# Mutational analysis of a helical minibinder against CsoR

The target is the copper-sensing transcriptional repressor CsoR from a Clostridiaceae bacterium, and the binder is a 77-residue miniprotein.

Target sequence: MKSRNKANELINLLKTARGQIDAIIEMVRDGKYCVDILVQLSAVQGIIKKSTITILENQIEKCLFDSTEDAEDRENKIKEIILAVKNCIKA

Starting binder sequence: SEEEEEEEELIEAILAILRKLLKRVVKMAGGSNSRKIREIEEAMAEVSKSEDPVEAVVKILFAIMEVKKEAKKAKKK

The predicted pose of the binder on its target:
């Protein structure tokens, strides 16, 4: 139940990003002013960033409440996930 | 620099996550572990001054996990 709600939250963020990308495509086709298009691209970047943070939050919660792994393995996985999110946001 | 600002944003997002999780664990603890909880809150406040903020947030997560374990033992009573 809880994991289903978290998966739905991420899916909804991604659906929002998809809809905004579709709108940007139409702006390009309509010849909209480039600064307006850039503003909308920045909004998509924000949603992708929020999506990566949502993934991180889900993994931290799993580490805290659901994990059956050794403490050392959990620590290494969390560090790995933080690094992956850092690299994703940096790009 | 943009890289330093992006890392600071990530660390703040992780701290927001940890604060939410600590609130849940404090409710489970029902007043127990108050000393450890204060130490965790103090550690959170010091992360921005740390030379290695990623290590600091991982240590804080481990400390929250320890409070959760002890609260689970107390819950049986």
């Amino acid at each position: 139940m809880k994991s289903r709600n978290k998966a739905n939250e991420l899916i909804n963020l991604l659906k929002t990003a998809r809809g905004q990308i579709d709108a940007i495509i139409e702006m390009v086709r309509d010849g909209k002013y480039c600064v307006d298009i850039l503003v909308q691209l920045s909004a998509v970047q924000g949603i992708i960033k929020k999506s990566t943070i949502t993934i991180l939050e889900n993994q931290i919660e799993k580490c805290l409440f659901d994990s059956t792994e050794d403490a050392e393995d959990r620590e290494n996985k969390i560090k790995e996930i933080i690094l992956a999110v850092k690299n994703c946001i940096k790009a | 620099s943009e890289e330093e600002e992006e890392e600071e944003e990530l660390i703040e997002a992780i701290l927001a996550i940890l604060r939410k999780l600590l609130k849940r664990v404090v409710k489970m603890a029902g007043g127990s572990n108050s000393r450890k909880i204060r130490e965790i809150e103090e550690a959170m406040a010091e992360v921005s001054k740390s030379e290695d903020p990623v290590e600091a947030v991982v240590k804080i997560l481990f400390a929250i996990m320890e409070v959760k374990k002890e609260a689970k033992k107390a819950k049986k009573k």

The site is largely helical. Its hydrophobic surface includes target I53, L56, I60, L64, F65, I78, I82 and I89, bordered by acidic E57, E61 and E75 and basic K49, R74, K79, K86 and K90. The binder meets it with helix 1, which runs from the target's K90 to its F65, and helix 3, which lies across its I82, E75 and L64.

All structures and outcomes here are computed rather than measured, with effects on binding inferred from predicted complexes. Each candidate is built from, and compared with, the best design so far, called the working design.

## 1. L10->E and L21->F

If this pair is tested, it is expected to come out about level with the working design. In binder helix 1, E10 trades the leucine's contact with target K86 for one with I89. F21 keeps target E61 and L64 and extends to E57, I60 and F65, but binder I14 and I17 lose hydrophobic contacts. Gains and losses may cancel, and neither mutation is kept.

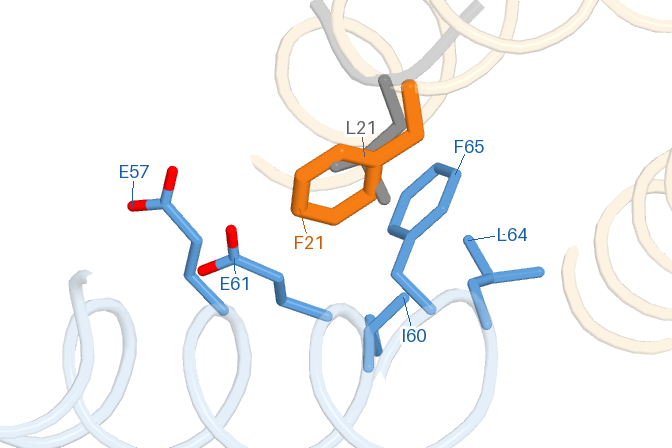
Binder L21->F beside target E57, I60, E61, L64 and F65, with the old side chain gray, the new one orange and target residues blue. Each close-up shows one of several predicted models, with close polar atoms joined by dashes; the text goes by what most predictions agree on, which may be fewer bonds.

## 2. E6->Q and F62->L

By the model's reckoning, this variant binds about as well as the working design. Q6 in helix 1 rests against target I89, which the glutamate only grazed. L62 in helix 3 retains target E75 but loses A71, suggesting that the aromatic ring is dispensable here. The working design is unchanged.

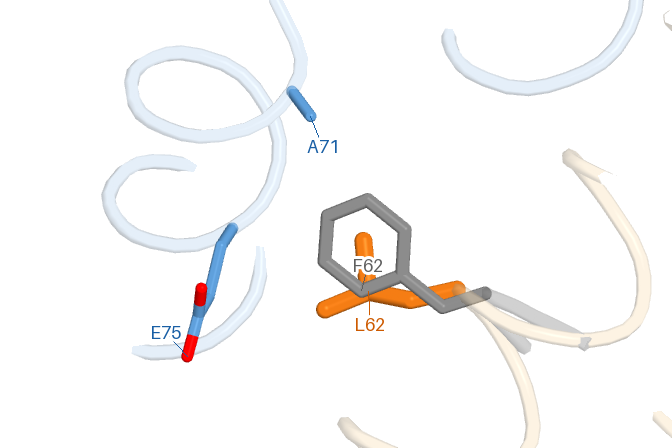
Binder F62->L with target A71 and E75.

## 3. E7->D, L21->R and V58->D

Binding-wise, this candidate is predicted to be severely impaired, and it is discarded. No reliable pose emerges, so only the original contacts can guide interpretation. Binder E7 paired with target K86, L21 lay against E61 and L64, and V58 against E75 and K79. Shortening the glutamate may strain its salt bridge, while the other mutations put charges in packing positions, where shedding water is costly.

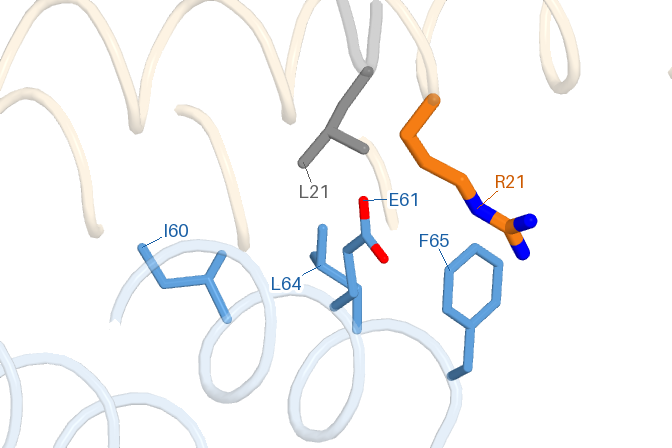
Binder L21->R with target I60, E61, L64 and F65.

## 4. V25->Y and F62->V

This variant's predicted affinity probably sinks below that of the working design. Binder Y25, despite its size, only brushes target L64 and F65, as the valine did. V62 keeps target E75 and loses A71, but so did the tolerated leucine, so that loss is a poor explanation. Valine's weaker preference for helices could contribute. Both mutations are dropped.

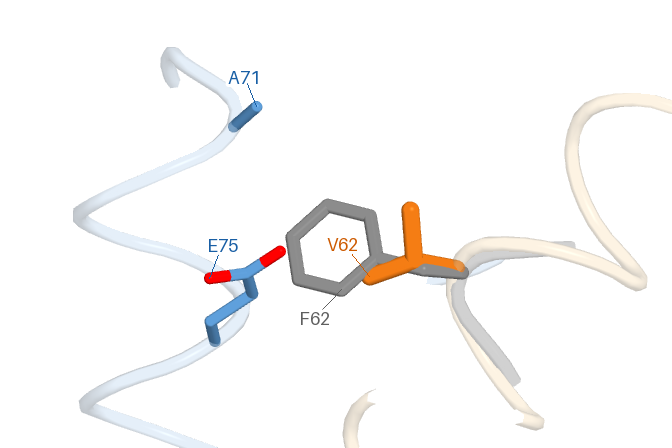
Binder F62->V with target A71 and E75.

## 5. R24->E and K68->W

If tested, this candidate should fall behind the working design in predicted binding, and it is not retained. Its placement on the target is uncertain. Binder R24 formed a salt bridge with target E61 and lay against F65, while K68 covered L64 and F65. The charge reversal could turn attraction to E61 into repulsion, although the bulky tryptophan may also interfere.

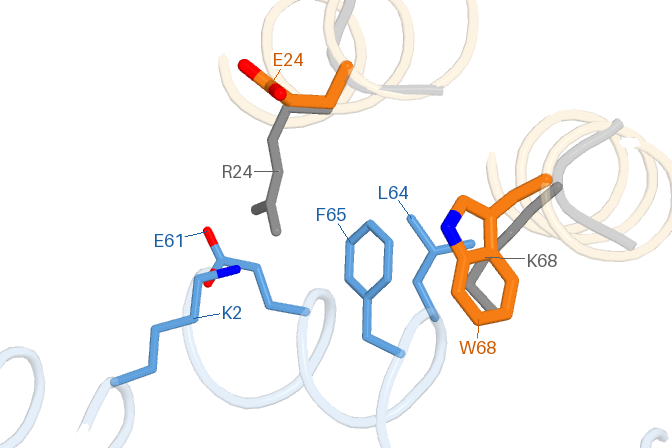
Binder K68->W and R24->E, laid onto the earlier design's pose, with target K2, E61, L64 and F65.

## 6. F62->M and M65->H

The model rates this variant a stronger binder, and it becomes the working design. In helix 3, M62 keeps target E75 without A71, and H65 keeps L64 and R74 without C63. Binder L61 gains target L64 as binder K68 stops packing against it. A flexible methionine and a compact polar ring may suit this partly charged edge, but the contacts do not clearly explain the gain.

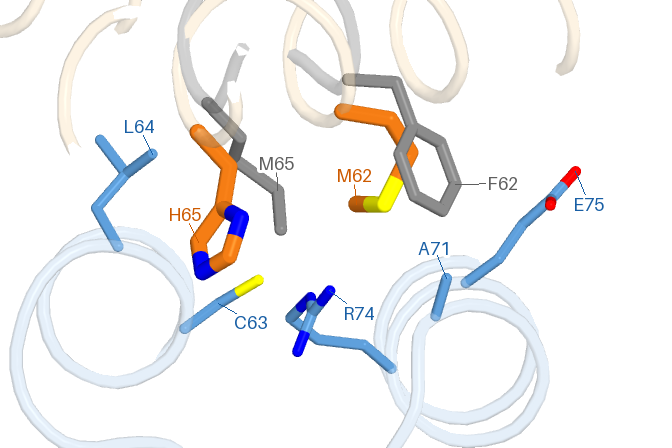
Binder M65->H and F62->M with target C63, L64, A71, R74 and E75.

## 7. L21->F and V57->L

Binding is predicted to improve with this pair, and both mutations are carried forward. Binder F21 adds target E57 and F65 to the leucine's I60, E61 and L64, and binder V25 now meets F65. L57 has no stable target contact, where valine grazed I82. The ring's broader coverage is a plausible cause, though an indirect effect of L57 is possible, and F21 brought no net gain alongside E10.

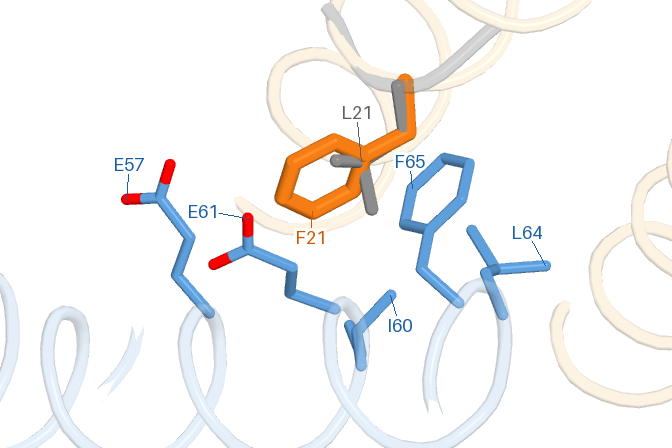
Binder L21->F with target E57, I60, E61, L64 and F65.

## 8. L10->Q, I17->V and R24->S

The predicted affinity of this candidate probably drops far below that of the working design, which stands. Binder Q10 reaches target I89 and K90 as well as K86, while V17 gives up I60 and gains I53 and L56. S24 loses both the salt bridge to target E61 and the contact with F65, and binder F21 and V25 also leave F65. The new contacts apparently cannot compensate for loosening this end of helix 1.

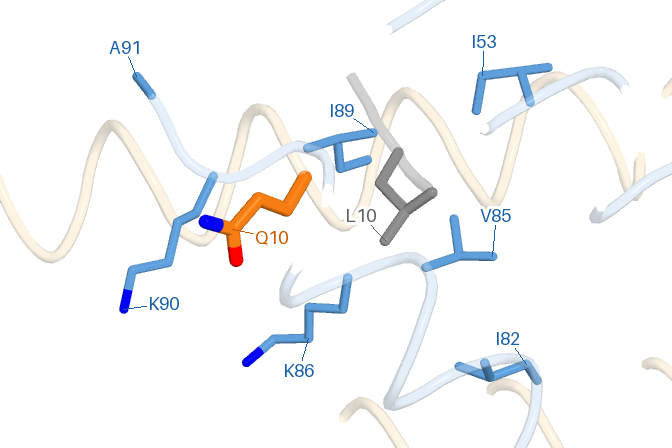
Binder L10->Q with target I53, I82, V85, K86, I89, K90 and A91.

## 9. L10->F and K68->L

If these mutations are tested, the model expects them to trail the working design, so neither is adopted. Binder F10 extends from target K86 onto I82, V85 and I89. L68 retains target F65 but cannot make the lysine's hydrogen bond to the L64 backbone, which binder H65 now engages. With wider packing and a replacement bond, the contacts offer no clear reason for the decline.

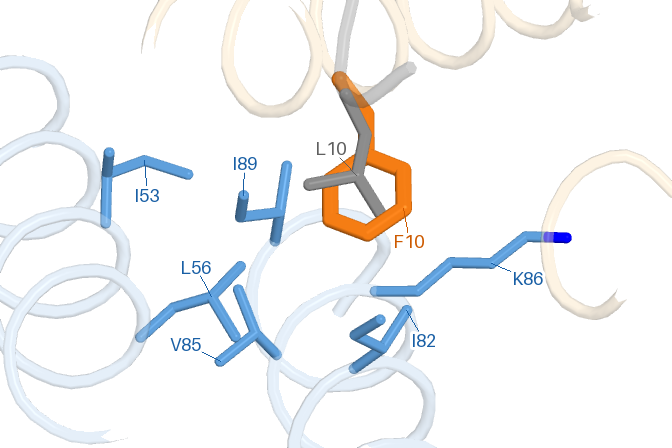
Binder L10->F with target I53, L56, I82, V85, K86 and I89.

## 10. E9->D and I17->F

By the model's estimate, this variant is a much weaker binder, and it is set aside. Binder D9 forms a salt bridge with target K49, which E9 scarcely reached in the working design. F17 adds target E61 to E57 and I60, but binder K20 loses its salt bridge to E57 and F21 loses contact with the same residue. The larger ring may disturb its neighbours along helix 1.

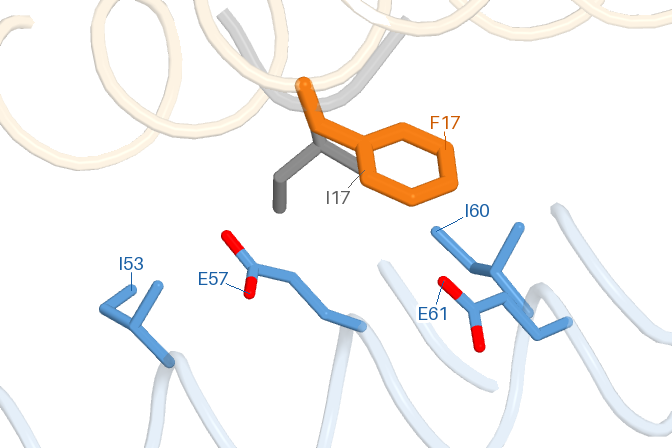
Binder I17->F with target I53, E57, I60 and E61.

## 11. I17->L and I64->V

In binding terms, this candidate is predicted to be heavily impaired, and it is not kept. Binder L17 touches target E57 and I60 as isoleucine did, yet binder K20 and F21 again lose E57. In helix 3, the shorter V64 no longer holds target L64. Even conservative mutations may upset a close fit, through altered branching at one position or a missing carbon at the other.

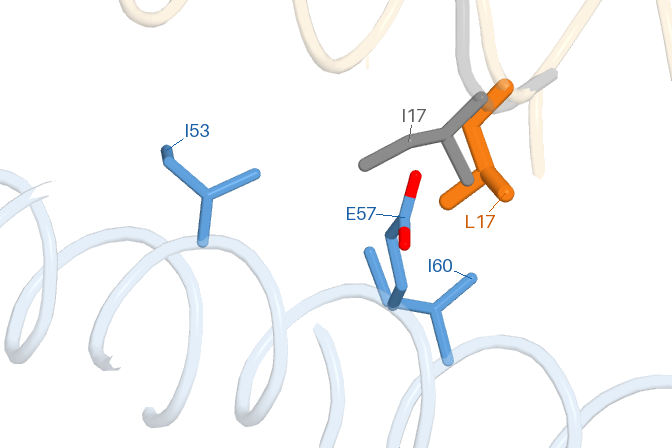
Binder I17->L with target I53, E57 and I60.

## 12. E6->I and K20->E

This variant's computed affinity probably falls below that of the working design, which remains in place. Binder I6 adds target K90 to the existing contact with I89. E20 has no lasting target contact, whereas the lysine paired with target E57 despite lying near target K6. Losing that salt bridge is the likelier cause, although the mutations are not examined separately.

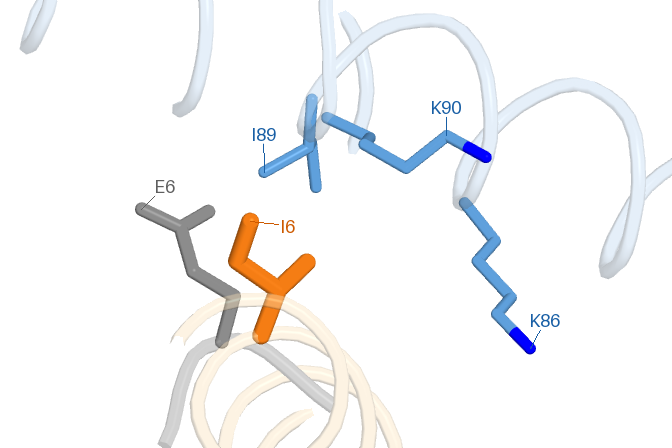
Binder E6->I with target K86, I89 and K90.

## 13. I14->K and I17->L

If tested, this pair is expected to finish far behind the working design, and it is discarded. The model finds no dependable binding arrangement. Binder I14 previously sat against target L56 and I82, an unfavorable setting for a lysine charge, and I17 against E57 and I60. Because L17 also appeared in candidate 11, the lysine cannot take all the blame.

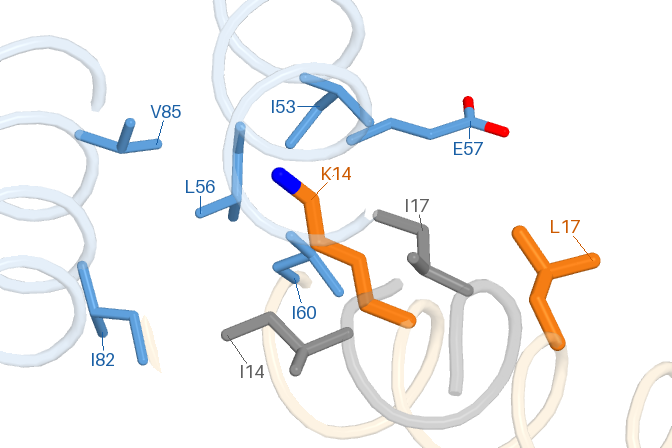
Binder I14->K and I17->L, laid onto the earlier design's pose, with target I53, L56, E57, I60, I82 and V85.

## 14. F21->L and V58->I

The model judges this variant a weaker binder than the working design, which is retained. Restoring leucine at binder position 21 gives up target E57 and F65, while I58 adds target I82 to E75 and K79. The result is consistent with a useful role for the phenylalanine ring, though the larger I58 could carry its own cost.

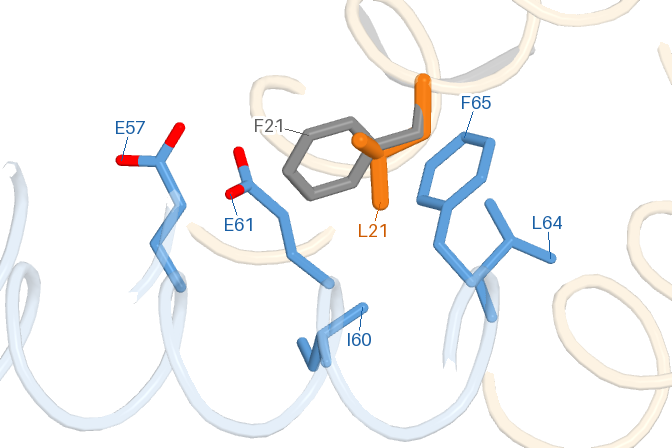
Binder F21->L with target E57, I60, E61, L64 and F65.

## 15. V54->I and K68->Y

Binding-wise, this candidate is predicted to be improved, and it becomes the working design. At opposite ends of the helix 3 contact surface, I54 stays on target I82 and Y68 stays on F65. The hydrogen bond to the target L64 backbone passes from binder K68 to H65. That exchange also occurred in candidate 9, so fuller hydrophobic packing or aromatic pairing is a more plausible source of the gain.

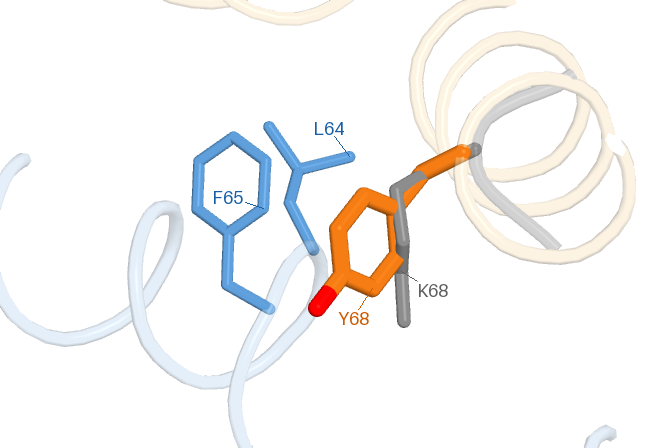
Binder K68->Y with target L64 and F65.

## 16. I17->L and R24->Q

Predicted affinity probably sinks below that of the working design, and both mutations are dropped. Binder L17 keeps target E57 but loses I60. Neutral Q24 cannot form the salt bridge with target E61 and only skims F65. Arginine offers both a charge and a long packing surface, which may explain why its replacements fare poorly, although L17 confounds this comparison.

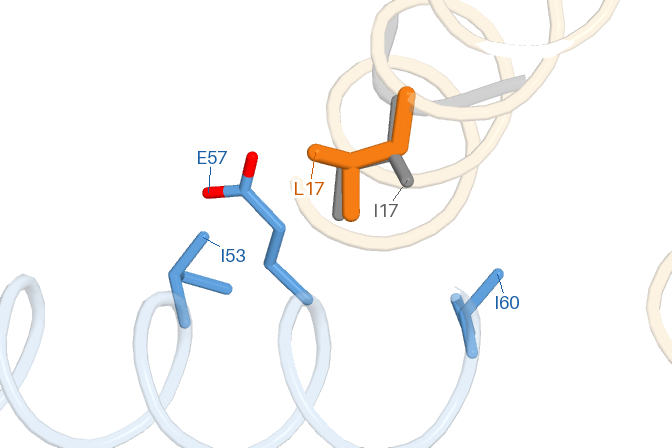
Binder I17->L with target I53, E57 and I60.

## 17. L10->F and A13->K

If this variant is tested, its predicted binding should roughly match the working design. Binder F10 spreads from target K86 across L56, I82, V85 and I89, while K13 touches I53 as alanine did. Elsewhere, binder I54 gains target L83, but binder E3 and V58 lose packing against K90 and I78. Wider coverage at position 10 again brings no net benefit, and neither mutation is adopted.

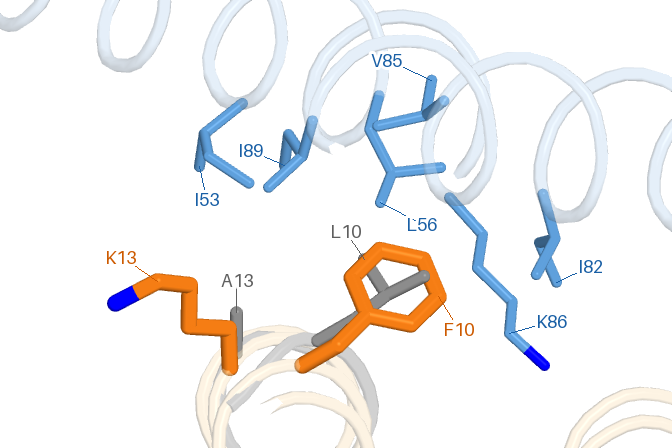
Binder L10->F and A13->K with target I53, L56, I82, V85, K86 and I89.

## 18. E3->D, E6->A and I14->T

By the model's reckoning, this candidate is a stronger binder, and all three helix 1 mutations are kept. D3 preserves the salt bridge with target K90, and A6 sits against I89 and K90. T14 surrenders the packing on target L56 and I82, only grazing L56 and I60. Meanwhile, binder L10 gains target I82 and V85, and binder E9 gains I89. Smaller side chains may together let the helix settle closer.

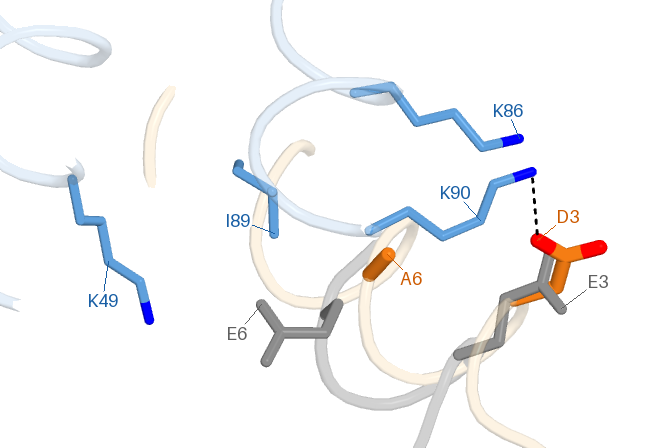
Binder E6->A and E3->D with target K49, K86, I89 and K90.

## 19. E9->P, I54->S and Y68->F

Binding is predicted to be greatly impaired in this variant, and it is not adopted. Binder P9 loses the salt bridge with target K49, and proline may distort helix 1. S54 gives up target L83 and only brushes I82, while F68 keeps F65. Binder L10 also shifts from target I82 to I89. The proline and serine are more plausible causes than the missing tyrosine hydroxyl.

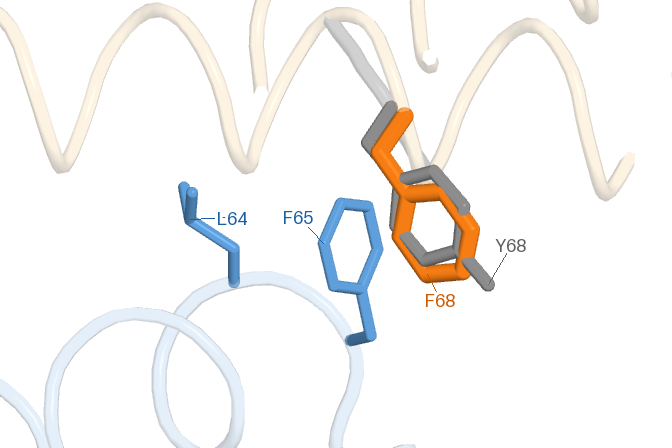
Binder Y68->F with target L64 and F65.

## The resulting design

Candidate 18 is the best design overall, with a confidently modelled interface and predicted binding far better than at the start. It combines E3->D, E6->A, I14->T, L21->F, V54->I, V57->L, F62->M, M65->H and K68->Y.

Final binder sequence: SEDEEAEEELIEATLAILRKFLKRVVKMAGGSNSRKIREIEEAMAEVSKSEDPIEALVKILMAIHEVYKEAKKAKKK

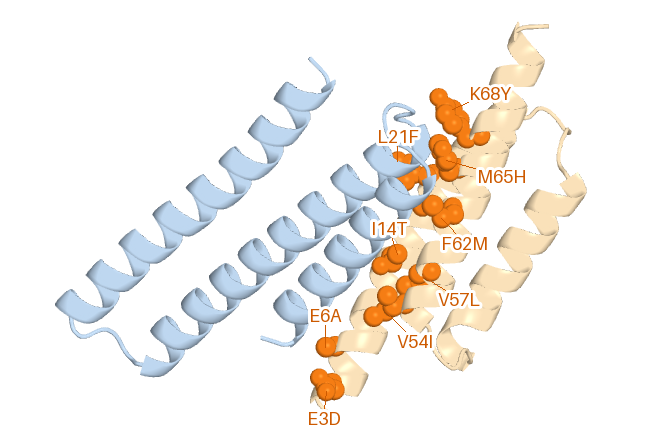
The whole final complex, with the target pale blue, the binder pale orange and side chains that differ from the start as orange spheres.

## What the predictions favor against CsoR

Because mutations were always combined, individual preferences remain inferences. The predictions favor a hydrophobic center, with binder I17 on target L56 and I60, F21 across I60, L64 and F65, and L61 and I64 against target L64. Binder L10, I54 and V58 extend this packing over target I78, I82 and V85. Every candidate replacing I17 loses ground, even with leucine.

Around this center, the models favor complementary charges: basic binder K20 and R24 opposite target E57 and E61, and acidic D3, E7, E9 and E55 opposite K90, K86, K49 and K79. They also favor, in combination, small side chains at binder positions 6 and 14, methionine at 62, histidine at 65 near the target L64 backbone, and tyrosine at 68 against target F65.

The predictions argue against removing the positive charges at binder positions 20 and 24, placing charges at 14, 21 or 58, shrinking the hydrophobic side chains at 54 and 64, or putting proline within helix 1. Extra bulk appears useful only where it fits without disturbing neighbouring contacts.